# Shaping a minibinder for a DUF2218 protein

The target was a DUF2218 domain-containing protein from Roseobacteraceae, possibly just one domain of it: MQLHSTFSTQRGGRYLSALCHHFGRKVEAWCDADTGWVTFPFGRCDLKQDVSGLRLVISATSQADLDRVVQVVTSHLERFAFLEHPELEWNHPAETSPSAMSEPTPHH

The starting design was a 77-residue minibinder: QRLADAAEEFFRRDFGSLEEFRRWYERNGGKRLTARELAEQAARAAVRAQGPRATPDSFDDQADFFEQLVLDLRERQ

A model of the two together, with the target as the first chain:
Amino acid sequence: MQLHSTFSTQRGGRYLSALCHHFGRKVEAWCDADTGWVTFPFGRCDLKQDVSGLRLVISATSQADLDRVVQVVTSHLERFAFLEHPELEWNHPAETSPSAMSEPTPHH
Amino acid sequence: QRLADAAEEFFRRDFGSLEEFRRWYERNGGKRLTARELAEQAARAAVRAQGPRATPDSFDDQADFFEQLVLDLRERQ
Repeated sequence: MQLHSTFSTQRGGRYLSALCHHFGRKVEAWCDADTGWVTFPFGRCDLKQDVSGLRLVISATSQADLDRVVQVVTSHLERFAFLEHPELEWNHPAETSPSAMSEPTPHH
Repeated sequence: QRLADAAEEFFRRDFGSLEEFRRWYERNGGKRLTARELAEQAARAAVRAQGPRATPDSFDDQADFFEQLVLDLRERQ
């Protein structure tokens, strides 16, 4: 089960490093300048950053654990980015769409 | 998690705006201290607000958070 979120910021690299190093005191974590991950006992968070911001993908095997990862990651990012007031929305990845071949022309 | 809630409440009470946090930053040694040293001052205040049940892990968690705010202020200058 996965959820993803994107936070638009010019400081994505800083927050990625801060999150991975912060959690890495207690759990397995790793990062470089653009990518990172954190492995909780109850799930996982993968992070990527670029010029547009920070992308997060969380994974867990149950809904309860997925909610735990959401809460932990969201609360920490809100604190680390306090001056930017992040408002994260967590969405299920739409892995497959029906097809671009069936895309109709819009009409009234 | 309890410490995270205390830090958030501390900032809402004492730093209602970026300007108020900037004034605290300047009063507390601004560019004369490292970002980590200033963050640890703020973390001690946040842990003190929780009372005598604070743990060593609580201090590190707060210091990590406050260090990001200090870095933000230094980058805007």

The target site was mostly helical. It combined basic residues (Arg11 in a loop, Arg14, Arg25, Lys26 and Arg79) with His22, Tyr15 and a hydrophobic group of Ala18, Phe80, Phe82 and Leu83. The binder met it mainly through helix 4, which carried a run of acidic side chains along with Phe65, Gln68 and Leu69. From helix 1, the binder's Phe11 rested on the target's Phe82.

Nothing was tested at the bench: all structures and effects on binding came from a model. At each step, a script altered the working design, the best one so far, and the result was compared with it.

## The middle of helix 4 and the binder's periphery

The first step paired Q62L with Q68F and was predicted to diminish binding. The binder's Gln62 had made no steady target contact, whereas Gln68 had hydrogen-bonded to the target's Arg14 and lain against Ala18 and Phe80. The variant could not be placed reliably on the target. Losing Gln68's amide was a plausible cause, but the substitutions could not be separated.

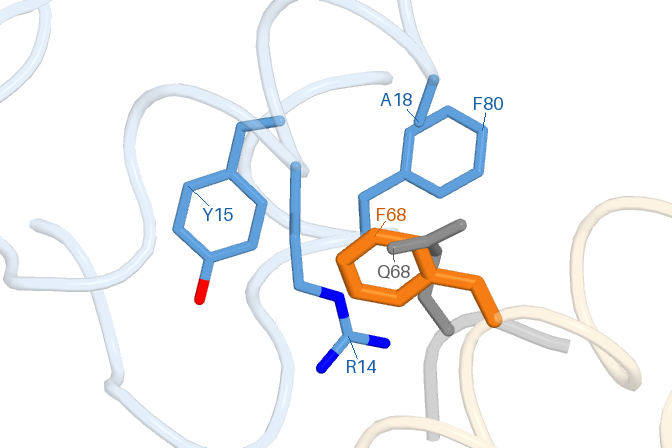
Q68F beside the target's Arg14, Tyr15, Ala18 and Phe80, with the old side chain gray, the new one orange and target residues blue. These views use one predicted model apiece and draw its polar contacts as dashes; a bond that most other predictions lack is treated as absent in the text.

A7P and K31R together outperformed the starting sequence in silico and gave a new working design. Neither position touched the target consistently, before or after. Elsewhere, the binder's Phe10 settled against the target's Arg79, and a close approach between the like charges of binder Arg76 and target Arg11 disappeared. Either shift may have helped, but neither substitution could claim the credit alone.

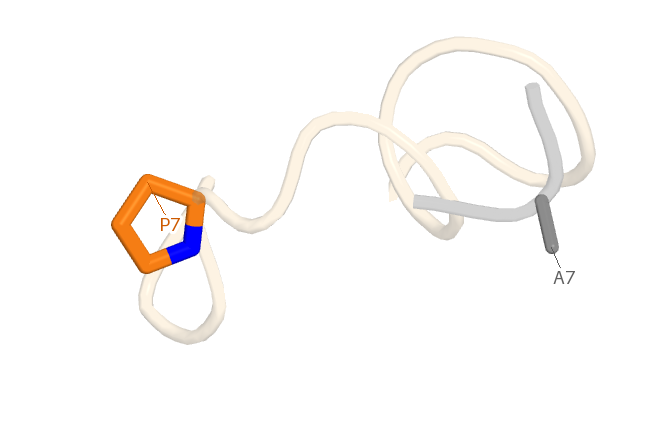
A7P, with the old binder laid onto the new pose and no target residue near enough to draw.

Next came Q68N, which was predicted to be damaging. Asparagine offers the same amide on a shorter arm. It still hydrogen-bonded to the target's Arg14, stayed against Phe80 and even bonded to Phe80's backbone, but it no longer reached Ala18. The binder's Asp57 also left target Lys26. Reach therefore seemed to matter, beyond simply having an amide.

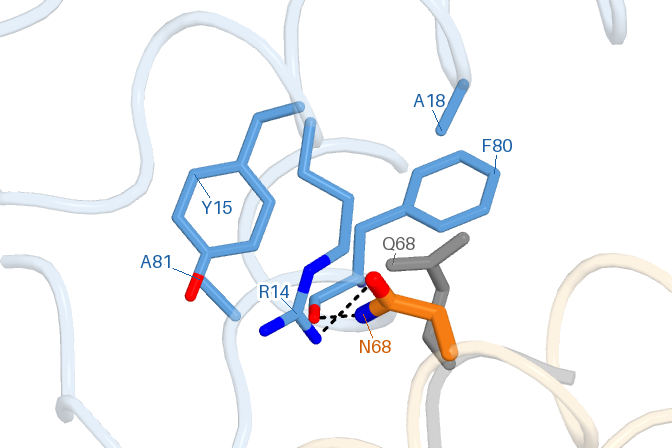
Q68N among the target's Arg14, Tyr15, Ala18 and Phe80.

Q62F was predicted to boost binding greatly and joined the working design. The contacts did not explain the gain. Gln62 had only grazed the target's Arg79, and Phe62 had no lasting contact, while the binder's Phe10, Asp57 and Asp61 lost their packing against target Arg79, Lys26 and His22, respectively. The ring may have acted indirectly, through the binder's own fold.

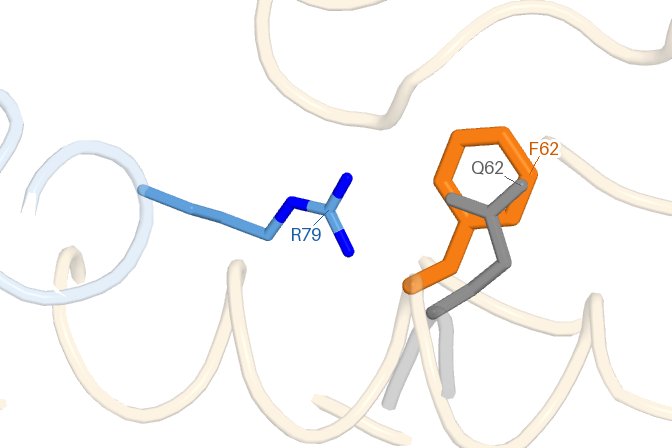
Q62F and the target's Arg79.

## The edge around Phe82 and Leu83

With R76M, the design underperformed badly in silico. Both arginine and methionine merely brushed the target's Leu83, so the contacts offered no clear reason. Swapping a charged side chain for a hydrophobic one brought no extra packing here.

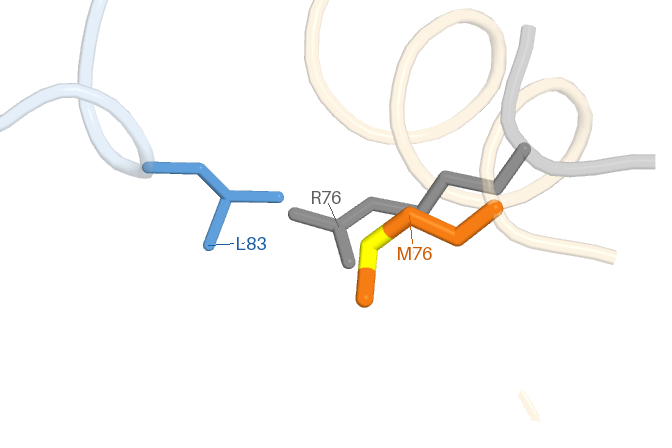
R76M next to the target's Leu83.

E8Y, in helix 1, was predicted to be severely damaging. The binder's Glu8 had formed a salt bridge with the target's Arg79 while leaning on Phe82. Tyrosine kept the Phe82 contact, and binder Leu69 gained one, but the link to Arg79 vanished. This step alone could not distinguish the cost of losing the charge from that of adding a bulky ring.

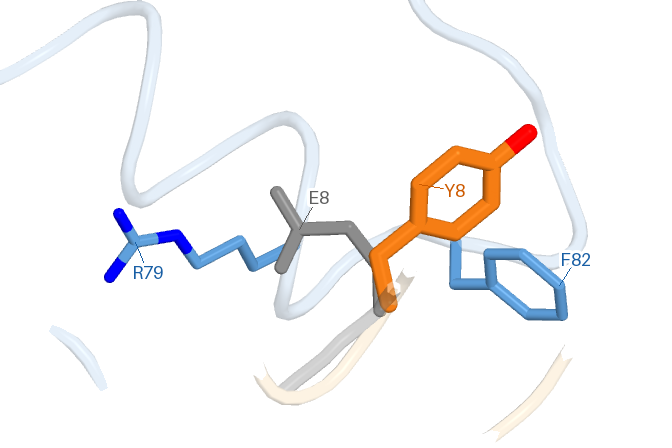
E8Y with the target's Arg79 and Phe82.

## The polar side chains of helices 4 and 1

The substitution D64N was predicted to diminish binding sharply. The binder's Asp64 had hydrogen-bonded to the target's His22, paired with Arg25 and rested against Phe80. With asparagine, the model found no convincing bound arrangement. The two side chains are nearly identical in shape, which pointed to the carboxylate as the important feature.

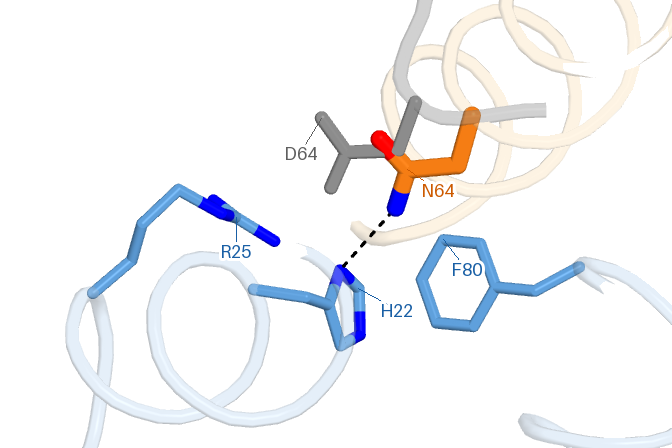
D64N facing the target's His22, Arg25 and Phe80.

The same chemical swap in helix 1, D14N, was predicted to be advantageous and was carried forward. Neither residue at binder position 14 made steady contact with the target, leaving the gain unexplained by the interface. Unlike Asp64, this aspartate had no target partner to lose.

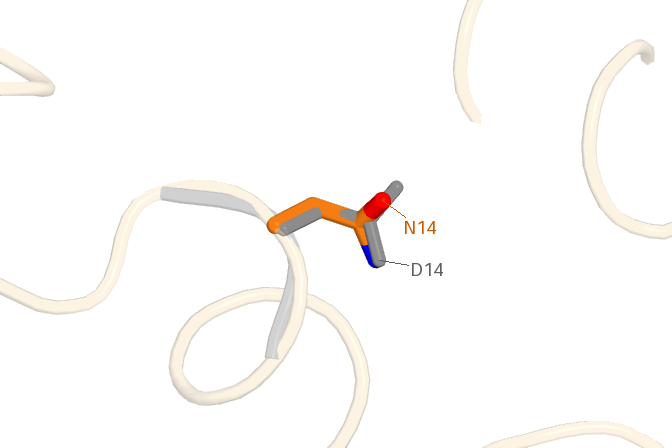
D14N, with no target residue close enough to be shown.

Combining D60M with E75Y gave a design that heavily underperformed in silico. The binder's Asp60 had formed a salt bridge with the target's Arg25, and Met60 retained only the packing. Glu75 had paired with target Arg11 and Arg14, whereas Tyr75 just skimmed Gln10 and Arg11. Lost charge pairing was the likely cost, though each substitution's share was unknown.

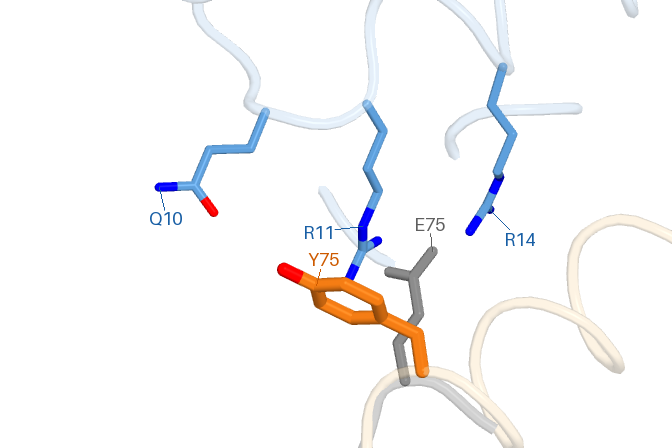
E75Y near the target's Gln10, Arg11 and Arg14.

Q68N then returned on the updated working design and was predicted to be highly damaging. Gln68 had been hydrogen-bonding to the target's Arg14, including through a backbone bond. Asn68 again bonded to the backbone of Phe80 and lay against that residue, but this time lost Arg14 altogether. The shorter arm apparently could not span the site as glutamine did.

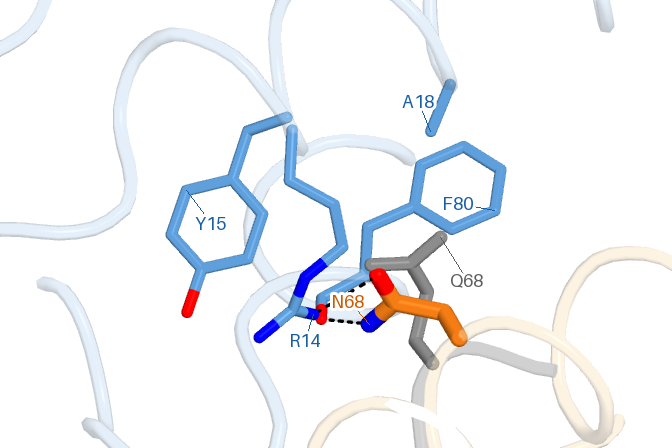
Q68N with the target's Arg14, Tyr15, Ala18 and Phe80.

A steep drop in binding was predicted for D64Q. As with asparagine, no dependable pose emerged to replace Asp64's contacts with the target's His22, Arg25 and Phe80. Neutral amides of both lengths had now fared poorly, strengthening the inference that this position needed a negative charge.

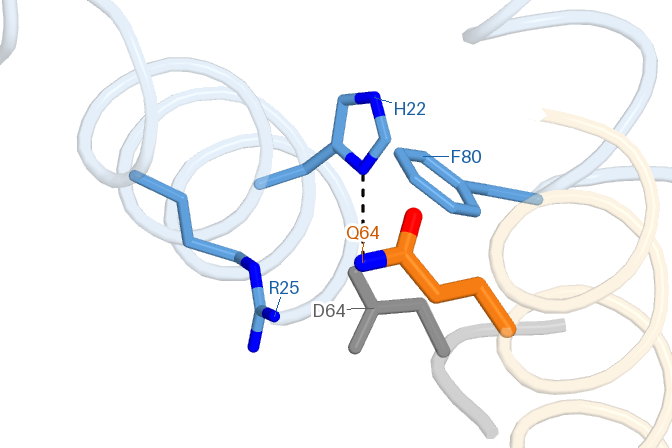
D64Q opposite the target's His22, Arg25 and Phe80.

## Between Arg79 and Arg14

E8Q was predicted to be tolerated, with essentially no change, so the working design kept Glu8. Glutamine gave up the salt bridge to the target's Arg79 but nestled against both Arg79 and Phe82. This clarified E8Y: the charge appeared dispensable, so tyrosine's trouble more likely lay in its bulk or its failure to stay against Arg79.

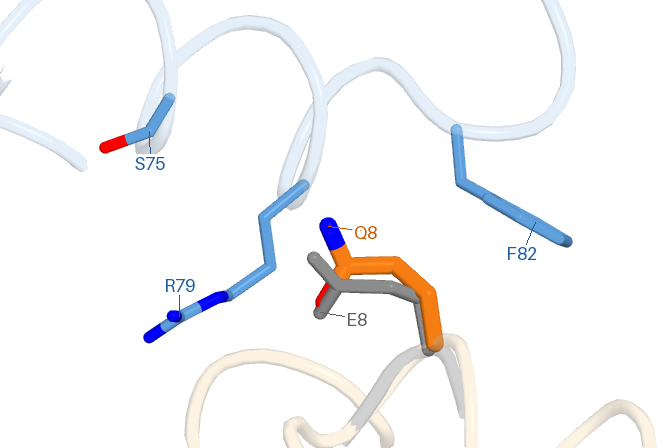
E8Q alongside the target's Ser75, Arg79 and Phe82.

The next step introduced F65W and Q68I, and was predicted to diminish binding substantially. Trp65 preserved phenylalanine's packing on the target's Arg79 and Phe82 and added a hydrogen bond to Arg79's backbone. Ile68 touched target Arg14, Ala18 and Phe80 but lost glutamine's hydrogen bonds. Binder Leu69 gained contact with Phe82, while Glu8 lost its salt bridge and Asp72 left target Leu83. The result fitted the sensitivity of position 68, although tryptophan's own effect remained unknown.

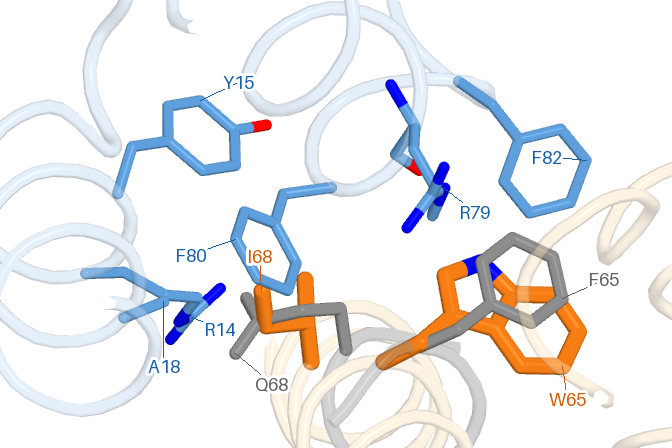
Q68I and F65W amid the target's Arg14, Ala18, Arg79, Phe80 and Phe82.

On its own, Q68F underperformed by a wide margin in silico. The ring lay against the target's Arg14, Tyr15 and Phe80, but could not reproduce glutamine's hydrogen bonds. The binder's Leu69 and Asp72 also came away from target Leu83, and Glu75 lost its salt bridge to Arg11. Despite the aromatic neighbors, a ring here seemed to unsettle the rest of helix 4.

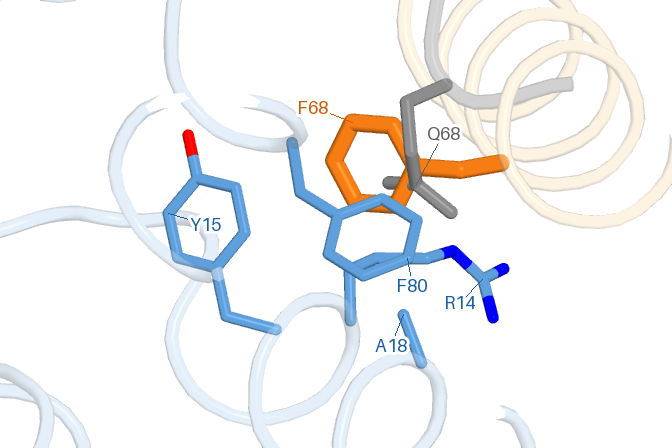
Q68F among the target's Arg14, Tyr15, Ala18 and Phe80.

A6Q, in the loop before helix 1, was predicted to be about neutral and was not retained. Alanine had scarcely reached the target's Arg79, while glutamine hydrogen-bonded to it. A bond at the edge of an interface often competes with water, which may explain why this one added so little.

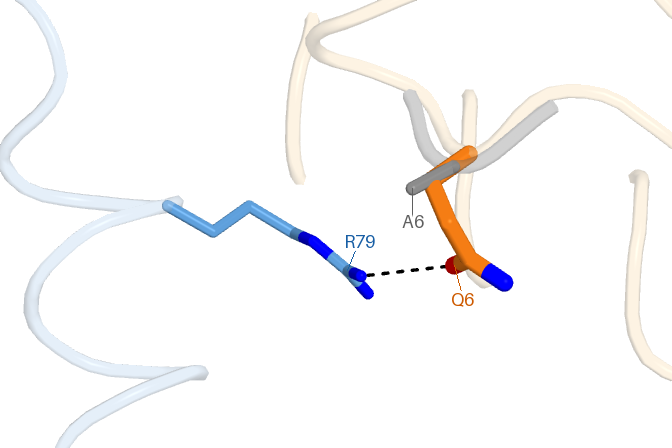
A6Q and the target's Arg79.

One position along, P7E was predicted to diminish binding. The binder's Pro7 had by now come to rest on the target's Arg79. Glutamate kept that contact and formed a salt bridge, but neighboring Glu8 lost its own, so the charge pair merely moved. The cost may have come from removing proline, whose rigid ring suits the start of a helix.

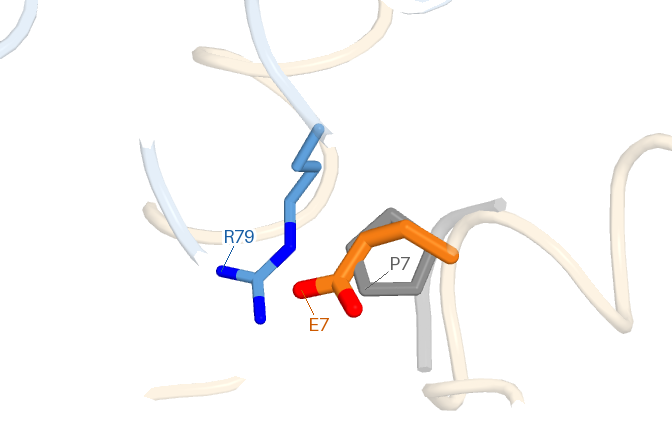
P7E beside the target's Arg79.

P7F underperformed dramatically in silico. Phenylalanine also lay on the target's Arg79, but contacts shifted along helix 4. The binder's Asp57 gained contact with target Lys26, and Asp61 with His22 and Lys26, while Asp60 lost its salt bridge to Arg25 and Phe65 left Phe82. Both replacements at position 7 had touched Arg79, suggesting that proline's compact, constrained shape mattered more than the contact itself.

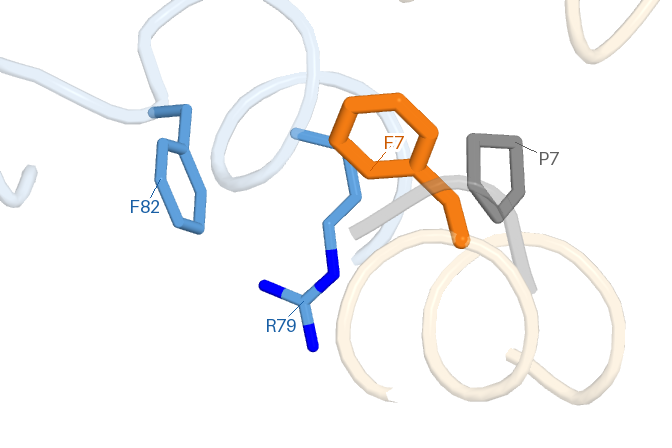
P7F with the target's Arg79 and Phe82.

The substitution D72Y was predicted to be damaging. The binder's Asp72 had paired with the target's Arg14 and touched Leu83. Tyrosine kept Leu83 and leaned on target Arg11, but the salt bridge went, as did Gln68's hydrogen bonds to Arg14. New packing of binder Arg12 on Phe82 and Glu75 on Arg14 evidently did not compensate. Asp72 may have helped position Arg14 for Gln68.

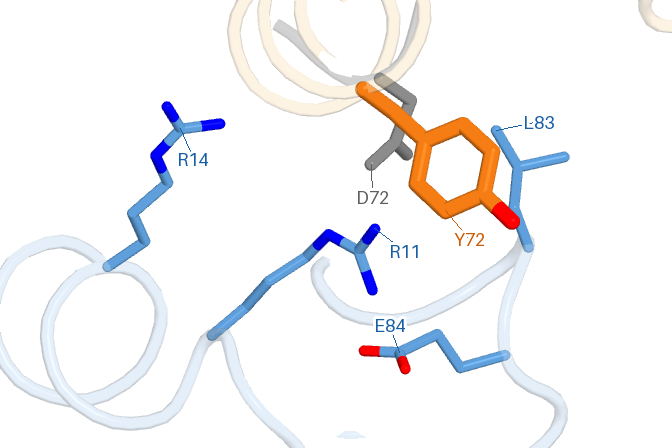
D72Y surrounded by the target's Arg11, Arg14, Leu83 and Glu84.

## The whole interface

The best design overall carried A7P, D14N, K31R and Q62F: QRLADAPEEFFRRNFGSLEEFRRWYERNGGRRLTARELAEQAARAAVRAQGPRATPDSFDDFADFFEQLVLDLRERQ

It far outperformed the starting design in silico, and its interface was modelled with confidence. Of the four substituted residues, only Pro7 steadily touched the target, so the gains seemed largely indirect.

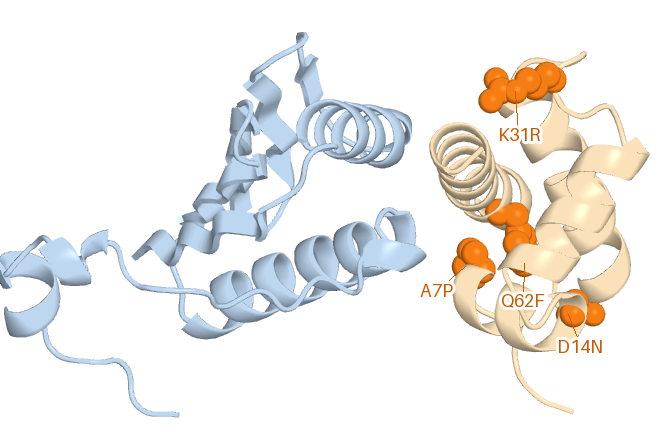
The final complex, with the target pale blue, the binder pale orange and side chains that differ from the start as orange spheres.

For this target, the predictions favored a helix that laid acidic side chains along the basic surface. The clearest cases were the binder's Asp64, facing target His22 and Arg25, and Asp72, facing Arg14. Asp60 and Glu75, facing Arg25 and the Arg11/Arg14 pair, were supported only jointly. At binder position 68, the predictions favored glutamine, long enough to hydrogen-bond to Arg14 while lying against Phe80.

Hydrophobic packing in the final model came from the binder's Phe11 and Phe65 on target Phe82, and Leu18 and Leu69 on Leu83, though none was tested alone. Near target Arg79, the predictions favored proline at binder position 7 and either glutamate or glutamine at 8. They also favored Phe62, Asn14 and Arg76, for reasons the contacts did not reveal.

The changes to avoid, according to these predictions, were neutralizing Asp64, making Gln68 shorter or hydrophobic, and putting aromatic rings at binder positions 7, 8 or 72. Extra contacts were rarely worth disturbing the polar network around the target's Arg14 and Arg25.